A nanobody against a Flavobacteriaceae aldose 1-epimerase

A phenylalanine set among glutamates is the most distinctive residue of this site on aldose 1-epimerase from Flavobacteriaceae. It sits on a strand and, with a nearby leucine and proline, offers a nonpolar patch in acidic surroundings. The binder was a 124-residue nanobody. All structures and binding outcomes here were predicted by computer, and none was measured.

Target sequence: MDTLKTGNHQVTIDQGELVGYTFHEMELIHQKGQPGWAHSDTEMFPIIGPTAEIGYRVQVSKGNAIQDQHGLLRELIYQPVASSENSASYIKSYIAGTVIKNSKYPDKSPMQYLIWPYSFELTKKFELNDQGLTISFELSGDLDMPYMLGYHPAFNLLTDKPVVQAGELEISLDEVIQAGGKAFEIPEAREIILYDQCRIHVKTNGFDNFMLWTEVPNMLCIEPVTYYPYTRPQQFLHEGFDYLGRDGKLYSVNIIPQK

Starting nanobody: QVQLQESGGGLVQTGGSLRLSCKASGRTSSLYAMAWSRQAPGKQREFVASITWDGDRPYYSGSVKGRFTVSRDNAKETVYLQMNDLKPEDSAVYYCAAGKSSAAAVRVEKYDYWGRGTQVTVSS

Predicted complex (target, then binder):
Amino acid sequence: MDTLKTGNHQVTIDQGELVGYTFHEMELIHQKGQPGWAHSDTEMFPIIGPTAEIGYRVQVSKGNAIQDQHGLLRELIYQPVASSENSASYIKSYIAGTVIKNSKYPDKSPMQYLIWPYSFELTKKFELNDQGLTISFELSGDLDMPYMLGYHPAFNLLTDKPVVQAGELEISLDEVIQAGGKAFEIPEAREIILYDQCRIHVKTNGFDNFMLWTEVPNMLCIEPVTYYPYTRPQQFLHEGFDYLGRDGKLYSVNIIPQK
Amino acid sequence: QVQLQESGGGLVQTGGSLRLSCKASGRTSSLYAMAWSRQAPGKQREFVASITWDGDRPYYSGSVKGRFTVSRDNAKETVYLQMNDLKPEDSAVYYCAAGKSSAAAVRVEKYDYWGRGTQVTVSS
Repeated sequence: MDTLKTGNHQVTIDQGELVGYTFHEMELIHQKGQPGWAHSDTEMFPIIGPTAEIGYRVQVSKGNAIQDQHGLLRELIYQPVASSENSASYIKSYIAGTVIKNSKYPDKSPMQYLIWPYSFELTKKFELNDQGLTISFELSGDLDMPYMLGYHPAFNLLTDKPVVQAGELEISLDEVIQAGGKAFEIPEAREIILYDQCRIHVKTNGFDNFMLWTEVPNMLCIEPVTYYPYTRPQQFLHEGFDYLGRDGKLYSVNIIPQK
Repeated sequence: QVQLQESGGGLVQTGGSLRLSCKASGRTSSLYAMAWSRQAPGKQREFVASITWDGDRPYYSGSVKGRFTVSRDNAKETVYLQMNDLKPEDSAVYYCAAGKSSAAAVRVEKYDYWGRGTQVTVSS
């Protein structure tokens, strides 16, 4: 458990999970076990979306890739790297071909094991200042590794009339609930604003889209994604890949609450 | 190439309703989204509403949310804008537009095709 603090901002991190963000004594992050979701955040990597219709086998050039919904990164454990009063970083590492137990087996998936034919490292870093929280993801690994990346933070809704704004668009909570398990896509956006008890700006770099998800009125997941997977049949999931360059890639999400 | 033809504009009183239609023809299978925008005299063109071609996902500006409904008839390749509870500030030329990329669902500057527009006038 790491705690970052500056001014009226306090962030709590549990093994790389963003489990709290208090701003002027308002808890902005969904608490694990409250209605809606068992987590406060997670990642989607190396794929976003379901794979059951393609037999959990994702098409990649190096061959054997068995992935369940939202990829195997969530089955790995973050190791702490560094911390200070206002920062903390955590790393997940994977060696190509390592067999990973699928936590969804057997209750929610027939696939007992997951595997990825590429090696990677993903560093998740939290940095807090007087304006807000920056969460960055530094990805390195095998050259030309196909991947998608998504970040899945859950926000508390403190009023009964929250509104999401993306540029000129206005999205209601009812529309997000109506989108269901496919989530509500916001293509071609790098900033959204949640209007609730306070304003929360979510700004990204490297992600080009958002999707919004909830099934309950007290929580909203605001998810930066490199790819929205539900527009096309799952057999075309591989067409949503980015490919890793020699120098890796940096992604960021800024969470900026304002009264 | 895609051609867009609007219809249904006219004069209506405050609180009234109108339904705009936009028929698409040509290579419509290449489209990602169709949209409505509007421009009043002396103002910049603004996004009103859009709908994705395959997913039928609607998007709305805050200025029309709750009053306007965008819909699509796949068989007729036609997009509709149902405008309810009209206000004088809704008076504008309404343009049908369409685009081939996902940006067309949300960004006016990313539309590839435009109709000629139809006038909507809301009297007090």

Numbering runs sequentially along each chain rather than by an antibody scheme, and every residue mentioned above 124 is the target's. At the start, the nanobody's Y59 lay across that patch, made of L169, F184 and P187. Framework residues held the target's E168 and E170, CDR1 reached E185, and CDR3 met P187 and E188. Each trial was made on the best design so far, the incumbent, and compared with it.

Trial 1 combined Y32R in CDR1 with S102D in CDR3, replacing hydrogen-bond partners of the target's E185 and E188, respectively. Computed binding fell sharply, and the start remained the incumbent. The variant could not be placed reliably on the target. An aspartate beside E188 may have been repelled, and arginine, despite its suitable charge, may not have reproduced the tyrosine's fit.

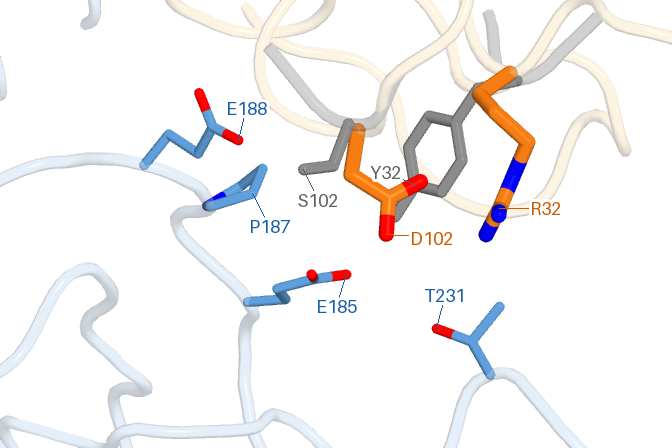
S102D and Y32R near the target's E185, P187, E188 and T231, with old side chains in gray, new ones in orange and target residues in blue. In every panel, a dashed line is a polar contact in that particular model; only those that persist from model to model count as bonds in the text.

Trial 2 made G55N in CDR2 and K110Y in CDR3, where neither original residue had a lasting contact with the target. The pair was predicted to strengthen binding and was carried forward. The new side chains made no consistent contact either, so the interface did not explain the gain. An effect on loop shape was possible.

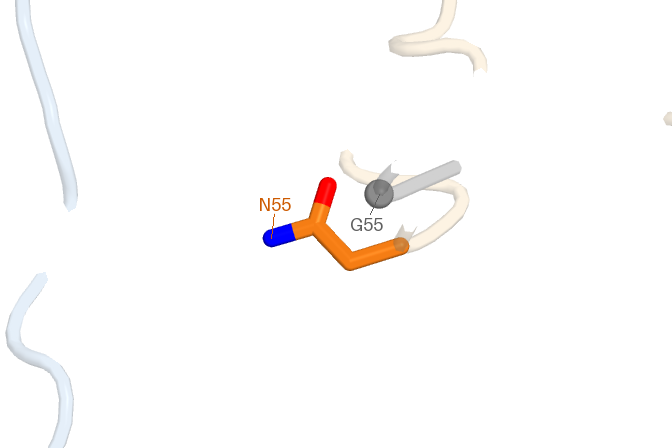
G55N, with no target residue near enough to be drawn.

In trial 3, Y32N came with R57Y. Y32 had hydrogen-bonded to E185, while R57 in CDR2 had rested on F184 and hydrogen-bonded to Y228 and the backbone of A183. Predicted binding weakened greatly, and both changes were dropped. No dependable pose emerged. Asparagine was probably too short to stand in for tyrosine, and losing the arginine removed a flexible, positive hydrogen-bond donor from an acidic neighborhood.

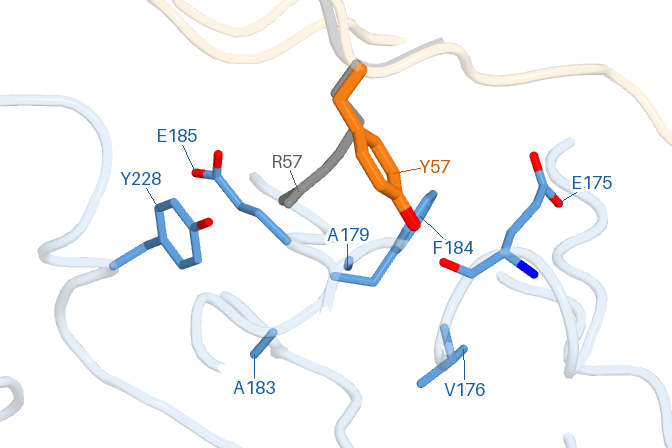
R57Y laid onto the earlier design's pose, with the target's E175, V176, A179, A183, F184, E185 and Y228.

Trial 4 paired Y32G, again removing the partner of E185, with P58A at a CDR2 position that only grazed E175 and F184. Computed binding went down and the incumbent stayed. G32 lost touch with the target, while A58 remained as marginal as the proline. The nanobody's F47, D54 and R107 picked up packing, but Y59 slipped off E185 and P187, and G62 lost its backbone hydrogen bond with E168. The binder seemed to have shifted, perhaps for want of the Y32 anchor.

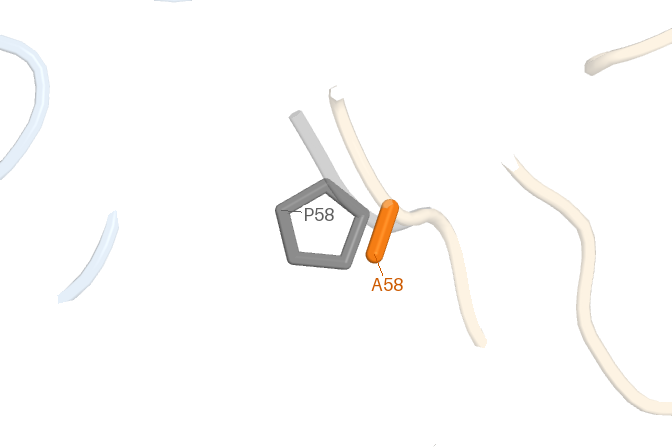
P58A, with no target residue within drawing range.

Trial 5 tested Y59F and V106Y. Y59 in CDR2 had covered L169, F184, E185 and P187, and hydrogen-bonded to the E185 backbone. V106 in CDR3 had leaned on L169 and P187. These changes were predicted to weaken binding severely and were not kept. Lacking the hydroxyl, F59 lost the hydrogen bond and touched only L169 and F184. Y106 retained the valine's packing and added hydrogen bonds to the backbone of P187 and E188. However, the framework's F47 moved from L169 to E168, and the binder's E46 came near that same glutamate. The lost hydroxyl, the extra bulk or both may have pushed the binder into a poorer position with like charges adjacent.

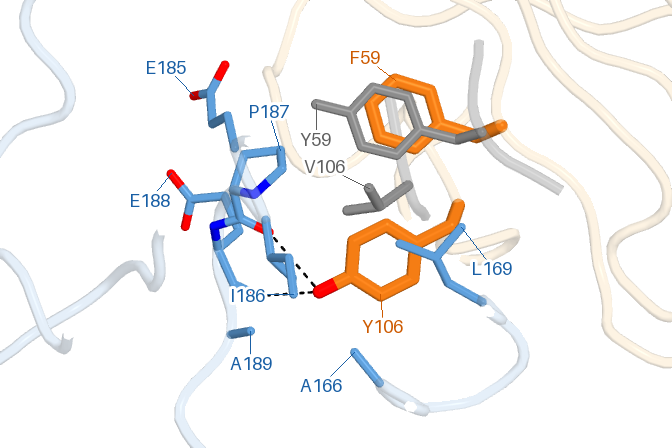
Y59F and V106Y among the target's A166, L169, E185, I186, P187, E188 and A189.

Trial 6 brought P58T, at the position skimming E175 and F184, together with A103G, whose CDR3 alanine had packed against E188. Computed binding went up, making this the incumbent. T58 stayed peripheral and G103 only brushed E188, but the nanobody's Y110 now lay against that glutamate. Removing the methyl group may have let CDR3 settle and bring the ring in, although the threonine could also have contributed.

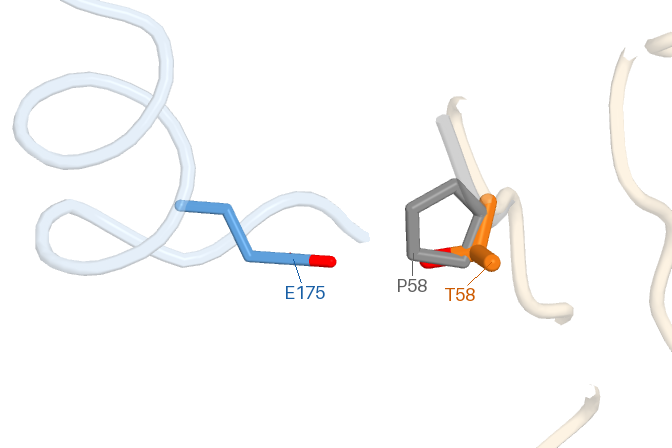
P58T beside the target's E175.

Trial 7 replaced the tyrosine on the nonpolar patch and the one against E188, with Y59Q and Y110S. The predicted weakening was large, and the incumbent stood. The model found no convincing arrangement of the complex. Glutamine and serine can both form hydrogen bonds, but neither has a broad flat face, so lost packing was a likely cause.

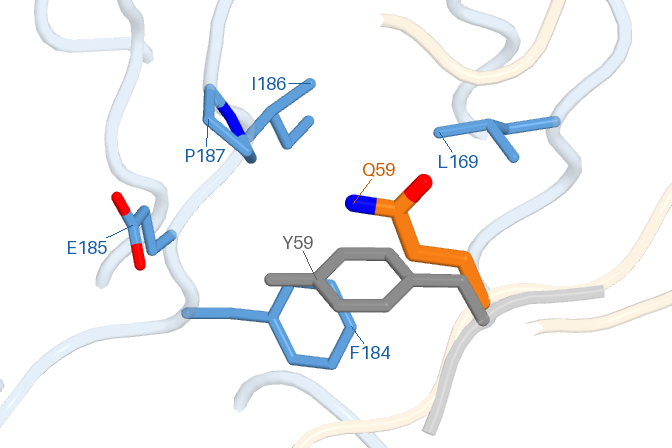
Y59Q superposed on the earlier design's pose, with the target's L169, F184, E185, I186 and P187.

Both changes in trial 8, S102R and R107P, were in CDR3. S102 had by then been resting on P187, and R107 had hydrogen-bonded to the E188 backbone. Computed binding declined, so neither was retained. R102 stayed on P187 and formed a salt bridge with E185, while P107 made only a glancing contact with E168. Y59 also lost its packing on E185, and Y110 came away from E188. The salt bridge apparently could not repay these losses, and proline, which cannot donate a hydrogen bond, may also have distorted the loop.

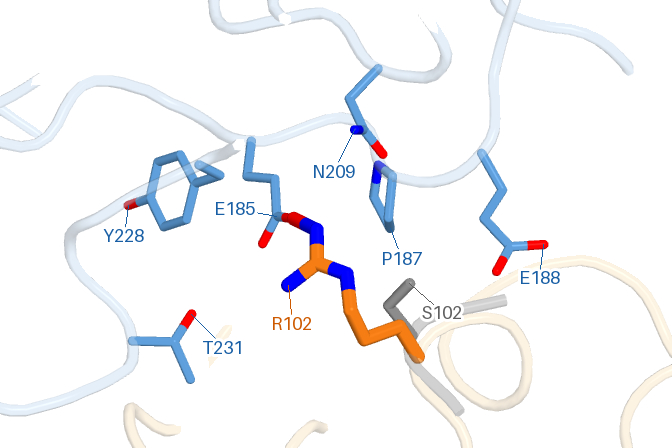
S102R with the target's E185, P187, E188, N209, Y228 and T231.

Trial 9 made R57L and T58M in CDR2. The arginine had lain on F184 and hydrogen-bonded to the A183 backbone, and the threonine had scarcely reached E175 and F184. The pair was predicted to weaken binding and was set aside. L57 packed on F184 and E185 but gave up the hydrogen bond, and M58 came no further into the interface. This suggested that covering F184 was only part of the arginine's job.

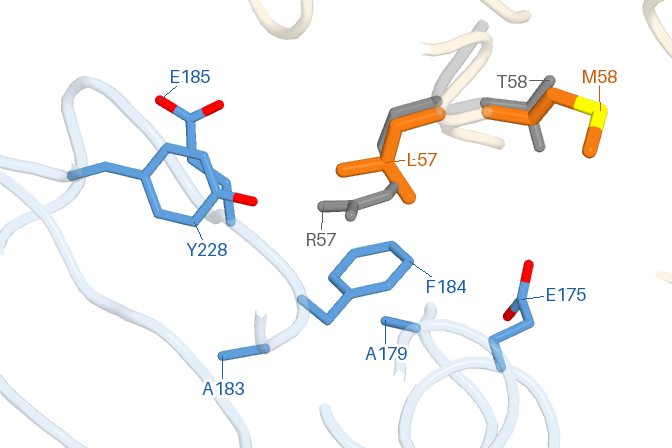
R57L and T58M near the target's E175, A179, A183, F184, E185 and Y228.

Trial 10 introduced D54S in CDR2 and S101T in CDR3, both at positions without a persistent target contact. Computed binding rose, and the variant took over as incumbent. S54 touched T231 lightly, and T101 stayed clear of the target. So little contact hardly accounted for the gain, though shedding a negative charge near an acidic surface may have helped.

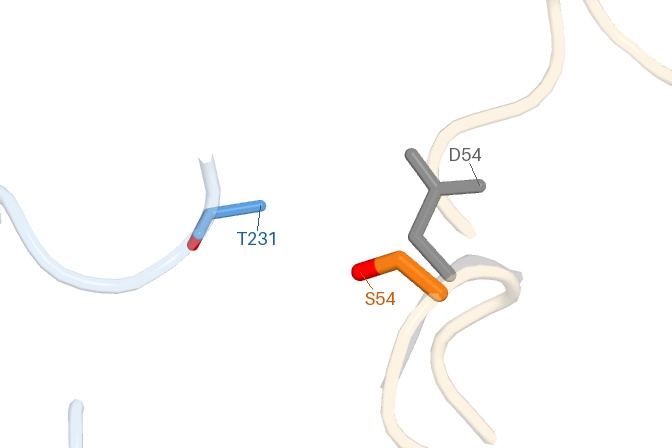
D54S next to the target's T231.

Trial 11 combined S54H, at that light contact with T231, and Y59D, on the patch of L169, F184 and P187. Computed binding dropped steeply, leaving the incumbent in place. There was no trustworthy pose to inspect. Aspartate would put a short, charged group on nonpolar residues and close to E185, which seemed the likelier problem, but the histidine was not tested separately.

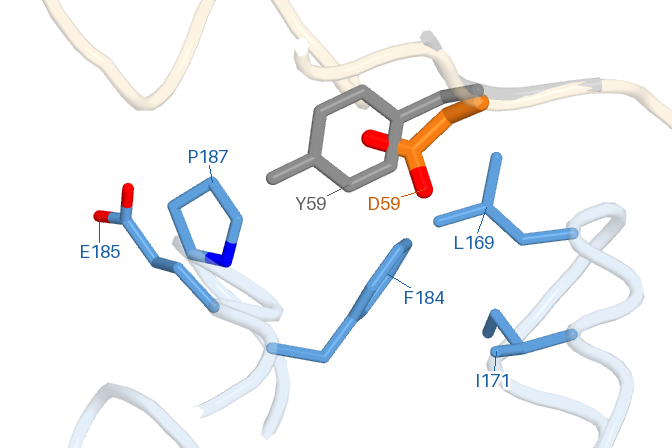
Y59D placed on the earlier design's pose, with the target's L169, I171, F184, E185 and P187.

In trial 12, T58Y and S102L enlarged a residue at the fringe of E175 and F184 and another lying on P187. They were predicted to weaken binding substantially and were discarded. The new residues touched only what the old ones had. Elsewhere, Y32 lost the packing and hydrogen bond it had by now made with T231, and Y110 lost a hydrogen bond to E188. The added bulk may have displaced neighboring loops without gaining any new partner.

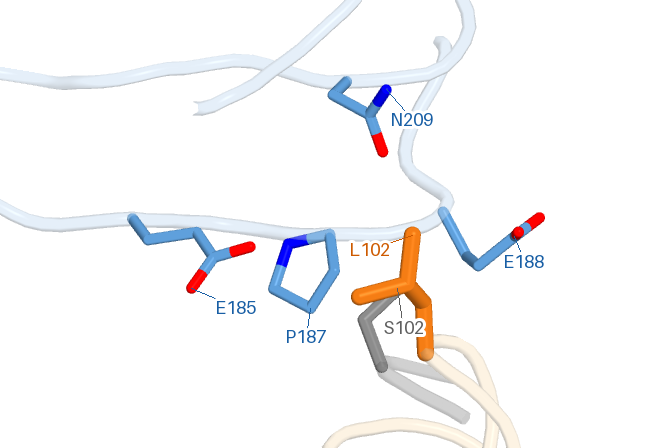
S102L with the target's E185, P187, E188 and N209.

Trial 13 tried Y32W and R57S. Y32 had packed on T231 and hydrogen-bonded to both it and E185, and R57 had engaged A183, F184 and Y228. Computed binding went down, and the incumbent was unchanged. W32 still rested on T231 but without the hydrogen bonds, and S57 no longer held any contact. Ring packing alone did not seem to replace a well-placed hydroxyl, and serine was presumably too short to reach.

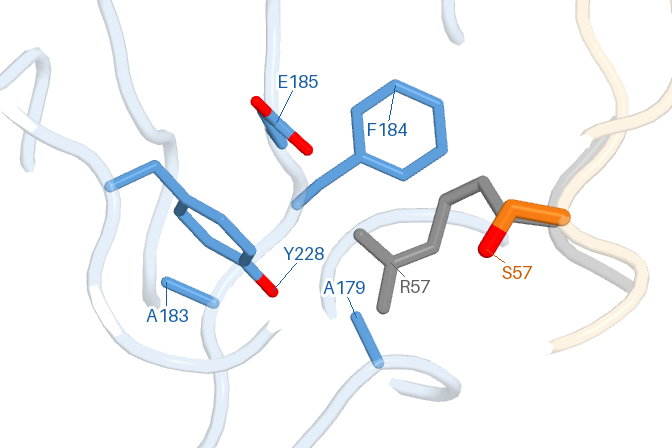
R57S with the target's A179, A183, F184, E185 and Y228.

Trial 14 made G103N and Y110W around E188, which the glycine had just brushed and the tyrosine had held by packing and a hydrogen bond. Predicted binding weakened markedly, and the changes were rejected. N103 packed on E188 and S102 hydrogen-bonded to it, but W110 fell out of contact. Y32 also left T231, and R57 lost its hydrogen bond to Y228. The asparagine may have crowded out the ring, or tryptophan may have fitted poorly on its own.

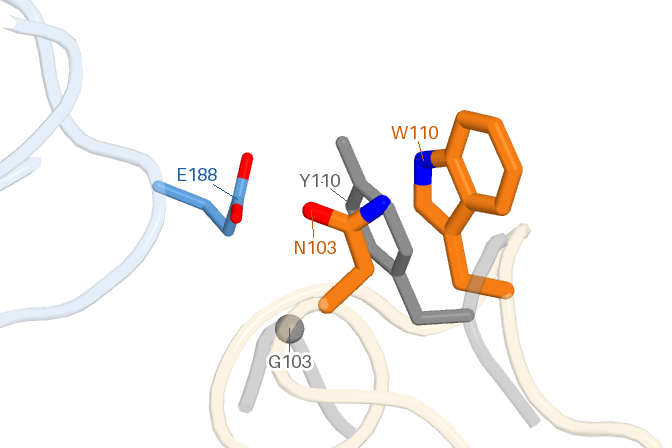
G103N and Y110W around the target's E188.

The best design was therefore the one from trial 10, carrying D54S, G55N, P58T, S101T, A103G and K110Y. Its predicted binding was far stronger than the start's, and its interface was modelled with confidence.

Final nanobody: QVQLQESGGGLVQTGGSLRLSCKASGRTSSLYAMAWSRQAPGKQREFVASITWSNDRTYYSGSVKGRFTVSRDNAKETVYLQMNDLKPEDSAVYYCAAGKTSGAAVRVEYYDYWGRGTQVTVSS

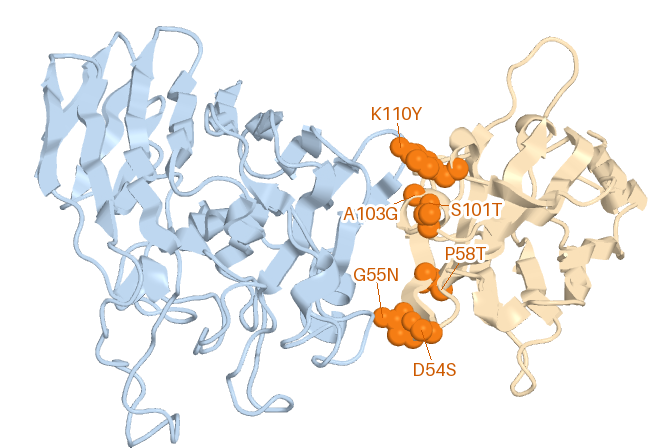
The whole final complex, with the target pale blue, the binder pale orange and side chains differing from the start as orange spheres.

Because changes always came in pairs, preferences at single positions remained inferences. The predictions favored a tyrosine at binder position 59, with its ring on the target's L169, F184 and P187 and its hydroxyl at the E185 backbone. They also favored tyrosines at 32, for E185 and T231, and at 110, for E188, along with an arginine at 57 to cover F184 and reach A183 and Y228. The binder's F47 and V106 completed the nonpolar packing. The framework contacts were present throughout the successive incumbents' design, with Y60 and G62 pairing backbone to backbone with the target's E170 and E168, and K65 forming a salt bridge with E175 in both the starting and final models.

The computed gains came from changes around this core, with small residues favored at binder positions 54, 58, 102 and 103. The predictions argued against adding bulk there or at 106, bringing acidic side chains toward the target's glutamates, and trading the tyrosines or R57 for residues that offer only packing or only polarity.